Interviewer: The target is a DUF3347 domain-containing protein from Flavobacteriaceae: MRKTILTFLFVTCCISMNAQSTIDRATIKSSPDQVAEFCMEDIKLLSENFNQITDKQVKALYNLFEIKYTALSKDLTEKELTDLTNSIKERTKIVLGDDLYIEVSQNQDLFYRITGLAYLAQE

The starting antibody Fv is: VH: QVQLVQSGAEVQKPGASVKVSCKASGYNFREGAMNWVRQATGQGLEWMGWMEDSIDEEGYAQKFQGRVTLTRNTSISTAYMELTSLRSEDTAVYYCATPPGKYGYYVALMGYWGQGTLVTVSS VL: DIQLTQSPSSLSASVGDSVTITCRASQGIGNELAWYQQRPGKVPEVLIYAASNLQSGVPSRFSGSGSGTDFTLTISSLQPEDVATYYCQKYLGTTSTFGQGTRLEIK

Predicted complex (target, then binder):
């Protein structure tokens, strides 16, 4: 009974956490050859939640996420991480435009994931 | 260290065009924003526009819309500003500028400046 | 287009004084305002961004405050090297604008 309960909770937690969960920083640092895969996952999550995102916007966001994951694969100071996430956030707003950006920002878990704000959001 | 080196002074006649170059070093030129600002002698700063290739975005001040064209040659890390239909009022020093910090926080914030290029328009 | 109006247009003060320069936006711009210093014969340099954040390497005697439409740059304990023209800049959205400038002289 105890093992069965733990196994069930583990499977349920993993499924729930994978929906829009931020990729662990240690995983990013240990897998620098997987930056393209990380970028495509972010694009997939965005496209699944917001079907009005255009091909032009997808191309721009892919380049932006490549910058994000490439930088996150390195050791960053707290200031550099703040500058990176604010840079990604501003450029995401420019690419999406104000209306779509507001809609995306209301999906906080996804927004924190794609901008990298999840790596700063410790209170 | 970011350095921006601009082309030399220009003398032009009314109705002509001018193209000012700005060579960047120590900066991820393909991914960064480039701003252009001018200043007539004894006058204030006028923002002209910006562009960023990585997200395929640009913006121009309304005053210059239709007369200014911003371009880049990323293979030589050089940005260009072309101003057409020159008038005597266009006599000014023209600056290129990039955002401060490693990741270019705000696209229109100008932390690193070129040395300026004097463009004189006289009949 | 959003307009920025600086006050005063010029001022004269003594070394050690505290001086204040204001910038008013014609519409709300949140905190997306920067302050620049341009010393005579030099290129402009950013001092303050996001209304109140000091740019790296800028002396702590410079400070900024405000949000929305009303913004202030304060220089405490004025130094001789602070002779310059000071500009505010809004960078909200994809376009930008400068204020007309404030010329500071030392008596």
């Amino acid at each position: 009974m105890r093992k069965t309960i733990l196994t069930f909770l583990f499977v349920t937690c993993c499924i729930s956490m994978n929906a829009q969960s931020t990729i662990d920083r240690a995983t990013i640092k240990s897998s620098p050859d997987q930056v393209a895969e990380f970028c495509m996952e972010d694009i997939k999550l965005l496209s699944e939640n917001f079907n009005q995102i255009t091909d032009k916007q997808v191309k721009a966001l892919y380049n932006l996420f490549e910058i994000k994951y490439t930088a996150l694969s390195k050791d960053l100071t707290e200031k550099e991480l703040t500058d990176l996430t604010n840079s990604i956030k501003e450029r995401t707003k420019i690419v999406l435009g104000d209306d779509l950006y507001i809609e995306v920002s209301q999906n906080q878990d996804l927004f924190y994931r794609i901008t990298g704000l999840a790596y700063l959001a410790q209170e | 260290q970011v350095q921006l080196v601009q082309s030399g002074a220009e003398v032009q006649k009314p109705g002509a065009s001018v193209k000012v170059s700005c060579k960047a070093s120590g900066y991820n030129f393909r991914e960064g924003a480039m701003n252009w600002v001018r200043q007539a002698t004894g006058q204030g700063l006028e923002w002209m526009g910006w562009m960023e290739d990585s997200i395929d975005e640009e913006g121009y001040a309304q005053k210059f819309q239709g007369r200014v064209t911003l371009t880049r040659n990323t293979s030589i890390s050089t940005a260009y500003m072309e101003l057409t239909s020159l008038r005597s009022e266009d006599t000014a020093v023209y600056y290129c500028a990039t955002p401060p910090g490693k990741y270019g926080y705000y696209v229109a914030l100008m932390g690193y400046w070129g040395q300026g290029t004097l463009v004189t328009v006289s009949s | 287009d959003i307009q920025l109006t600086q006050s005063p247009s010029s001022l004269s003060a003594s070394v050690g004084d505290s001086v204040t320069i204001t910038c008013r936006a014609s519409q709300g711009i949140g905190n997306e305002l920067a302050w620049y210093q341009q010393r005579p014969g030099k290129v402009p340099e950013v001092l303050i961004y996001a209304a109140s954040n000091l740019q790296s390497g800028v002396p702590s005697r410079f400070s900024g405050s405000g949000s929305g439409t009303d913004f202030t740059l304060t220089i405490s304990s004025l130094q001789p090297e602070d002779v310059a023209t000071y500009y505010c800049q809004k960078y909200l959205g994809t376009t930008s604008t400068f204020g007309q400038g404030t010329r500071l002289e030392i008596k």

Where do they meet?

Designer: On a mostly helical surface, where the target's Ala60, Leu64, Ile67, Leu84, Ile94 and Val95 lie among charged residues such as Glu80, Asp83, Glu90 and Arg91. All structures and outcomes here come from comparing computed interfaces, not from measurement. H: and L: mark the antibody's heavy and light chains, each numbered sequentially; unprefixed residues are the target's.

Interviewer: What about serine in place of H:Tyr103 and leucine in place of H:Tyr105, both in CDR-H3?

Designer: H:Tyr103 lies against Ala71, Glu80, Asp83 and Leu84, and H:Tyr105 against Asn86. The modelled interface deteriorates sharply, and the antibody cannot be placed reliably. Losing both rings probably removes too much contact surface.

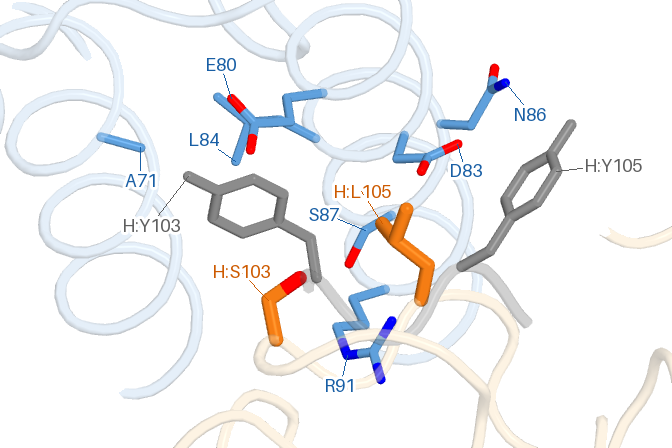
H:Ser103 and H:Leu105 overlaid on the earlier pose near Glu80, Leu84 and Asn86, with old side chains gray, new ones orange and target residues blue. Dashes in these pictures mark polar contacts in a single prediction; some don't hold up in repeat predictions, and the text doesn't count them.

Interviewer: And tyrosine in place of both H:Ser54, in CDR-H2, and H:Lys102, in CDR-H3?

Designer: The serine's backbone hydrogen-bonds to Asn63; the lysine forms a salt bridge with Glu80. This design ranks lower. H:Tyr54 adds contacts with Ile67 and Arg91, but H:Tyr102 only grazes Lys74, so the lost charge pair may outweigh the gain.

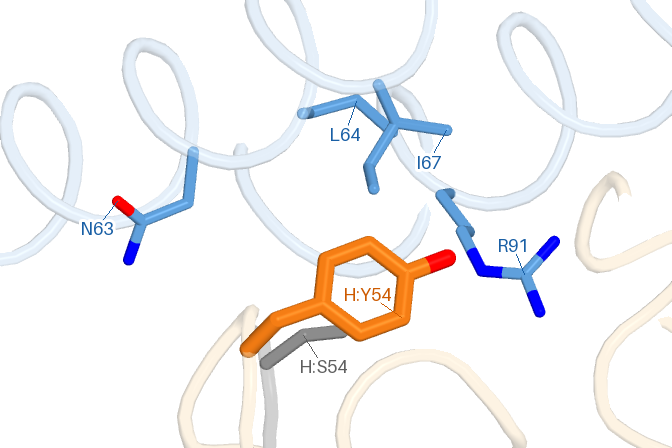
Tyrosine at H:54 with Asn63, Leu64, Ile67 and Arg91.

Interviewer: Aspartate in place of H:Glu31, in CDR-H1, with valine in place of H:Ser54?

Designer: The glutamate touches Ile67, and the serine has its bond to Asn63. The modelled interface improves, making this the baseline. Both contacts survive, H:Asp31 gains a backbone hydrogen bond to Arg91, and H:Val54 nestles against Asn63, Leu64 and Ile67. A compact nonpolar group plausibly suits that patch, though either mutation could be responsible.

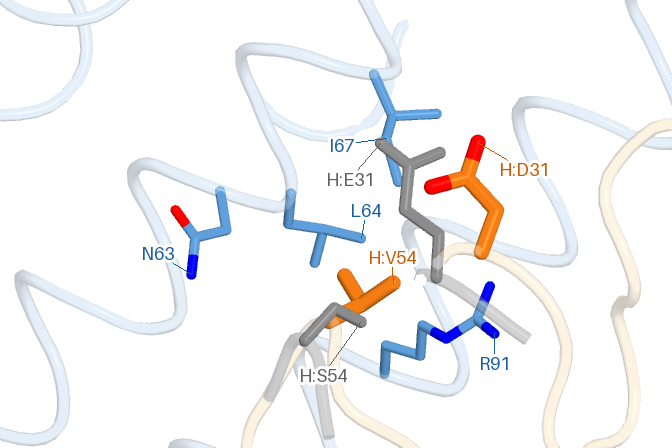
H:Val54 and H:Asp31 with Asn63, Leu64, Ile67 and Arg91.

Interviewer: Asparagine in place of H:Asp31, and phenylalanine in place of H:Tyr103?

Designer: The aspartate meets Ile67 and Arg91; the tyrosine spans Ala71, Leu76, Glu80 and Leu84. The ranking hardly moves, so the baseline stays. The pose shifts: H:Phe103 keeps only Glu80, while H:Asn31 hydrogen-bonds to Glu66 and H:Glu57 pairs with Arg91. Gains and losses seem to cancel.

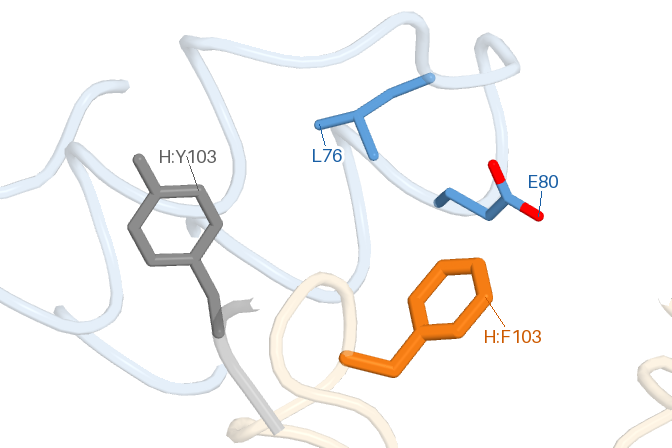
Phenylalanine at H:103 near Leu76 and Glu80, with the old binder overlaid on the new pose.

Interviewer: Tyrosine in place of H:Ile55, in CDR-H2, with arginine in place of H:Tyr103?

Designer: The isoleucine sits among Ala60, Arg91, Ile94 and Val95, and H:Tyr103 covers the patch around Leu84. This is a much poorer predicted binder, with no dependable pose. Crowding at H:55 or a charge beside Leu84 could be to blame.

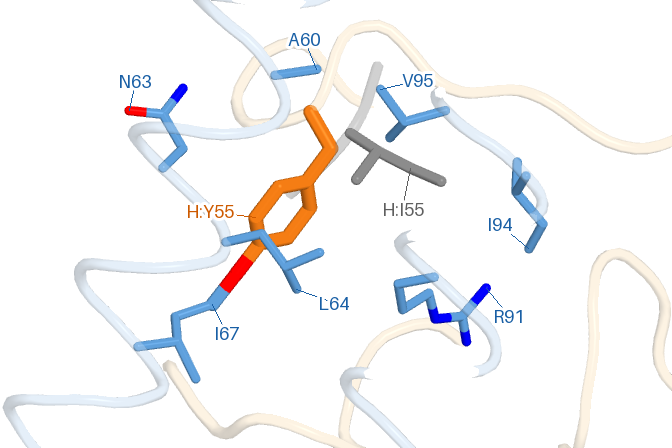
Tyrosine at H:55 with Ala60, Arg91, Ile94 and Val95.

Interviewer: Arginine in place of H:Trp50, in CDR-H2, and isoleucine in place of H:Tyr103?

Designer: The tryptophan rests on Ile94, the tyrosine on the Leu84 patch. The design ranks far lower. Neither new residue holds a consistent contact. Arginine seems a poor partner for nonpolar Ile94, but the two effects aren't separated.

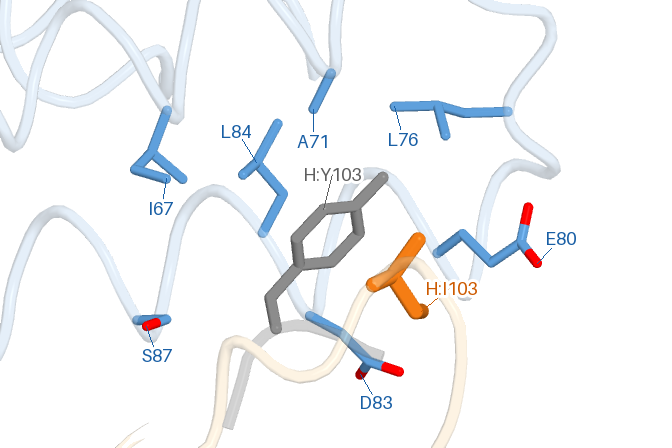
Isoleucine at H:103 with Ala71, Leu76, Glu80 and Leu84.

Interviewer: How about glutamine in place of H:Glu57, in CDR-H2, and tryptophan in place of H:Tyr105?

Designer: The glutamate touches Ile94; the tyrosine now touches Asp83 and Asn86. The modelled interface deteriorates. H:Gln57 retains Ile94, whereas H:Trp105 keeps only Asp83, perhaps fitting this polar stretch awkwardly.

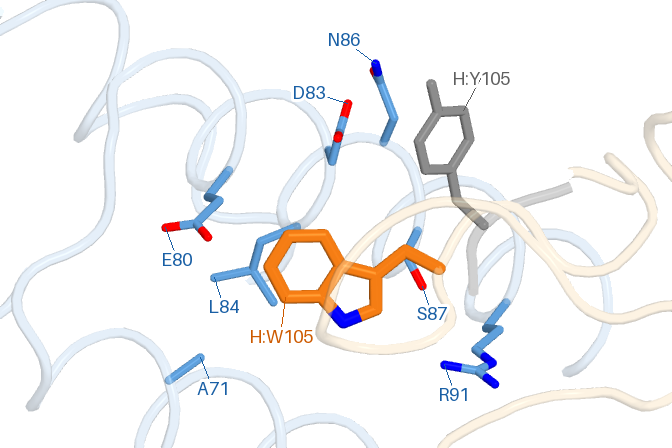
Tryptophan at H:105 with Asp83, Asn86 and Ser87.

Interviewer: Methionine in place of H:Tyr103, and phenylalanine in place of H:Tyr106, also in CDR-H3?

Designer: H:Tyr103 fills the Leu84 patch, while H:Tyr106 leans on Glu90 and bonds to it through the backbone. The result ranks much lower, and its placement is uncertain. Flexible methionine may fill the patch poorly, or the H:106 hydroxyl may matter; no contacts settle it.

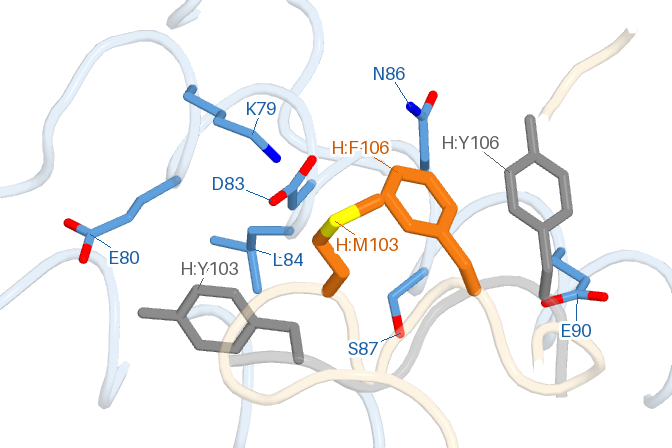
H:Met103 and H:Phe106 overlaid on the earlier pose near Leu84, Asn86 and Glu90.

Interviewer: Glutamate in place of H:Asp31, with proline in place of H:Glu57?

Designer: The aspartate contacts Ile67 and Arg91, and H:Glu57 contacts Ile94. It is a far poorer predicted binder. H:Glu31 just brushes Ile67 and Thr70, and H:Pro57 makes no lasting contact. The start accommodates H:Glu31, so I suspect proline also strains CDR-H2.

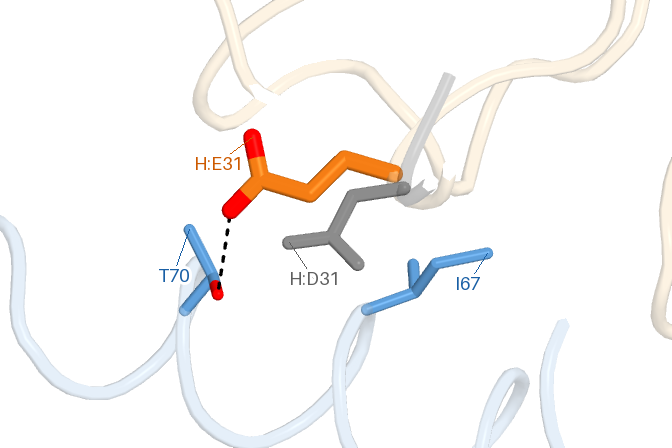
Glutamate at H:31 near Ile67 and Thr70, with the old binder overlaid on the new pose.

Interviewer: Lysine in place of H:Val54, and alanine in place of H:Ile55?

Designer: Together the old pair covers Ala60, Leu64, Ile67, Ile94 and Val95. The modelled interface deteriorates badly, leaving no trustworthy pose. Adding charge while removing hydrophobic bulk probably undoes this nonpolar contact.

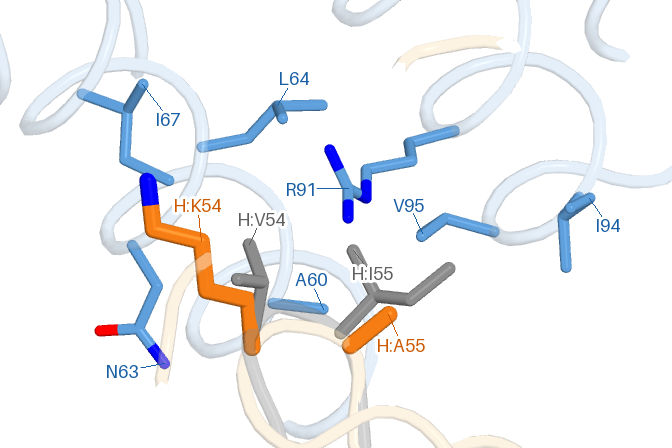
H:Lys54 and H:Ala55 overlaid on the earlier pose near Ala60, Leu64, Ile67 and Val95.

Interviewer: Phenylalanine in place of H:Tyr103, with asparagine in place of H:Tyr105?

Designer: The first tyrosine occupies the Leu84 patch; the second touches Asp83 and Asn86. This is a better predicted binder and becomes the baseline. H:Phe103 contacts Ala71, Glu80, Asp83 and Leu84, H:Asn105 meets Asp83 and Ser87, and H:Tyr106 gains a hydrogen bond to Asn86. A small polar residue may suit H:105, though neither mutation appears alone.

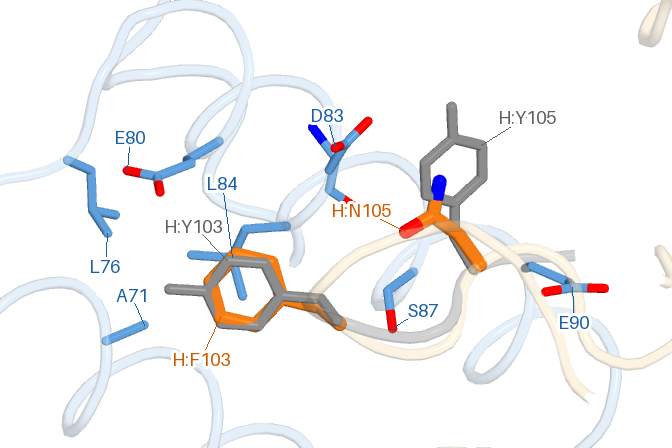
H:Phe103 and H:Asn105 with Ala71, Asp83, Leu84 and Ser87.

Interviewer: Aspartate in place of H:Glu52, in CDR-H2, and isoleucine in place of H:Val107, in CDR-H3?

Designer: The glutamate forms a salt bridge with Arg91; the valine touches Glu90 and bonds to it through the backbone. The design ranks higher and takes over as baseline. H:Asp52 preserves the bridge, H:Ile107 also reaches Arg91, and H:Asn105 now hydrogen-bonds to Asp83. The shorter acid and larger hydrophobe may jointly fit Arg91 more snugly.

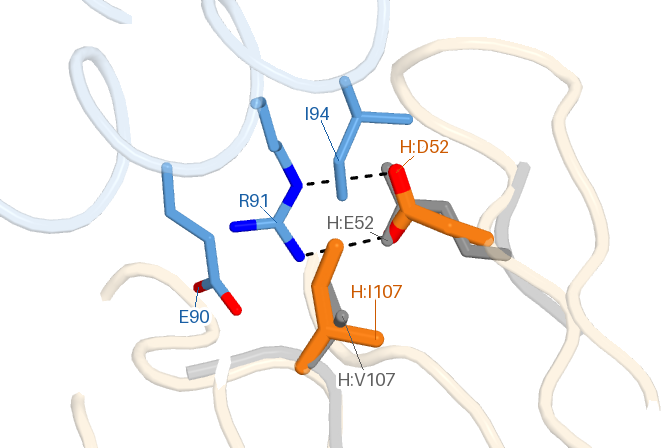
H:Ile107 and H:Asp52 with Glu90, Arg91 and Ile94.

Interviewer: Phenylalanine in place of H:Ile55, and valine in place of L:Leu92, in CDR-L3?

Designer: The isoleucine lies between Ala60, Arg91, Ile94 and Val95; the leucine touches Glu90. This ranks far lower. H:Phe55 keeps those neighbours and adds Leu64, but L:Val92 loses Glu90 and H:Glu57 loses Ile94. Valine may be too short, or the ring may displace its loop; the contacts don't fully explain so large a drop.

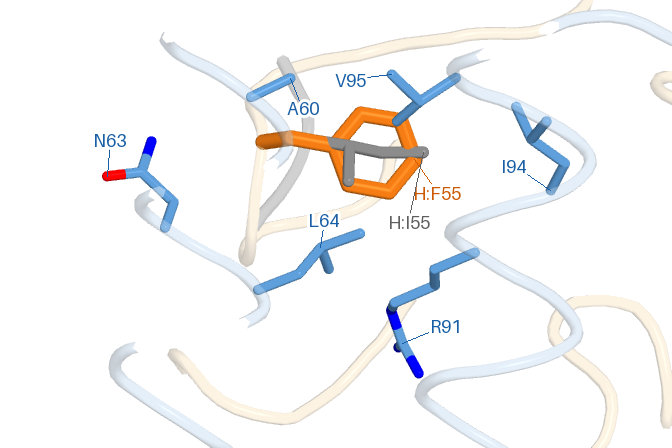
Phenylalanine at H:55 with Ala60, Leu64, Ile94 and Val95.

Interviewer: Isoleucine in place of H:Phe103, with aspartate in place of H:Asn105?

Designer: The ring covers the Leu84 patch, and the asparagine hydrogen-bonds to Asp83. The modelled interface is essentially unchanged, and the baseline stands. H:Ile103 touches Leu76, Glu80 and Leu84, H:Asp105 makes a backbone bond to Arg91, and H:Lys102 switches from Glu80 to Asp83. Apparently H:103 can do without a ring, which casts more suspicion on H:Arg50 earlier.

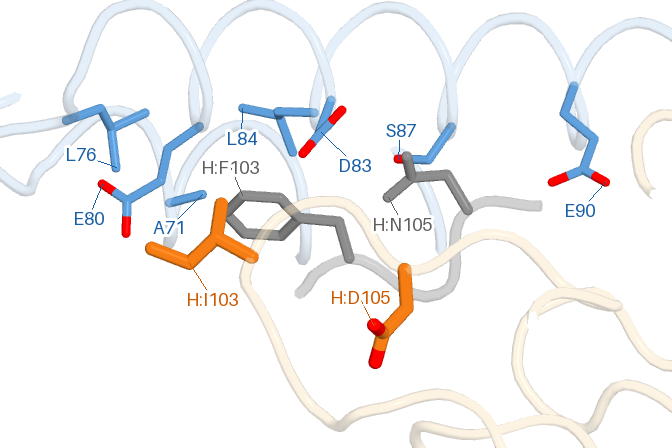
H:Ile103 and H:Asp105 with Leu76, Glu80, Asp83 and Leu84.

Interviewer: Which design comes out best?

Designer: The one carrying H:Asp31, H:Asp52, H:Val54, H:Phe103, H:Asn105 and H:Ile107. It ranks far above the start, with a confidently predicted interface: VH: QVQLVQSGAEVQKPGASVKVSCKASGYNFRDGAMNWVRQATGQGLEWMGWMDDVIDEEGYAQKFQGRVTLTRNTSISTAYMELTSLRSEDTAVYYCATPPGKFGNYIALMGYWGQGTLVTVSS VL: DIQLTQSPSSLSASVGDSVTITCRASQGIGNELAWYQQRPGKVPEVLIYAASNLQSGVPSRFSGSGSGTDFTLTISSLQPEDVATYYCQKYLGTTSTFGQGTRLEIK

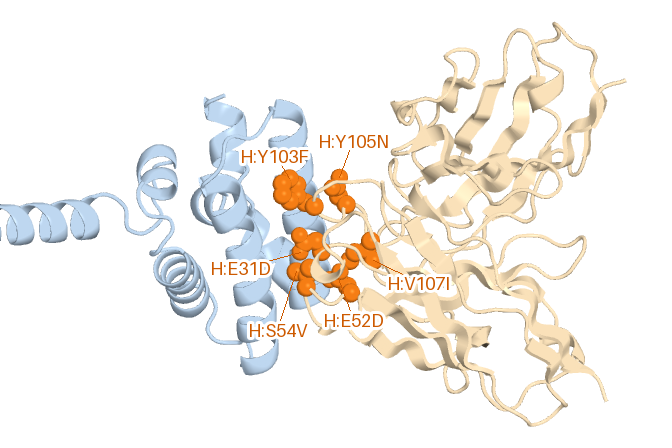
The whole final complex, target pale blue and binder pale orange, with side chains that differ from the start as orange spheres.

Interviewer: What does this target want from a binder?

Designer: The predictions favor compact hydrophobes at H:54 and H:55 against Leu64, Ile67 and Val95, with H:Trp50 on Ile94. Around Arg91 they favor aspartates at H:31 and H:52 and isoleucine at H:107. CDR-H3 does best with lysine at H:102 near Glu80, phenylalanine or possibly isoleucine at H:103, a small polar residue at H:105, and H:Tyr106 beside Asn86, while L:Leu92 meets Glu90.

They disfavor positive charge on the nonpolar patches, rings or alanine at H:55, proline at H:57 and tryptophan at H:105. Since the mutations come in pairs, each individual preference remains an inference.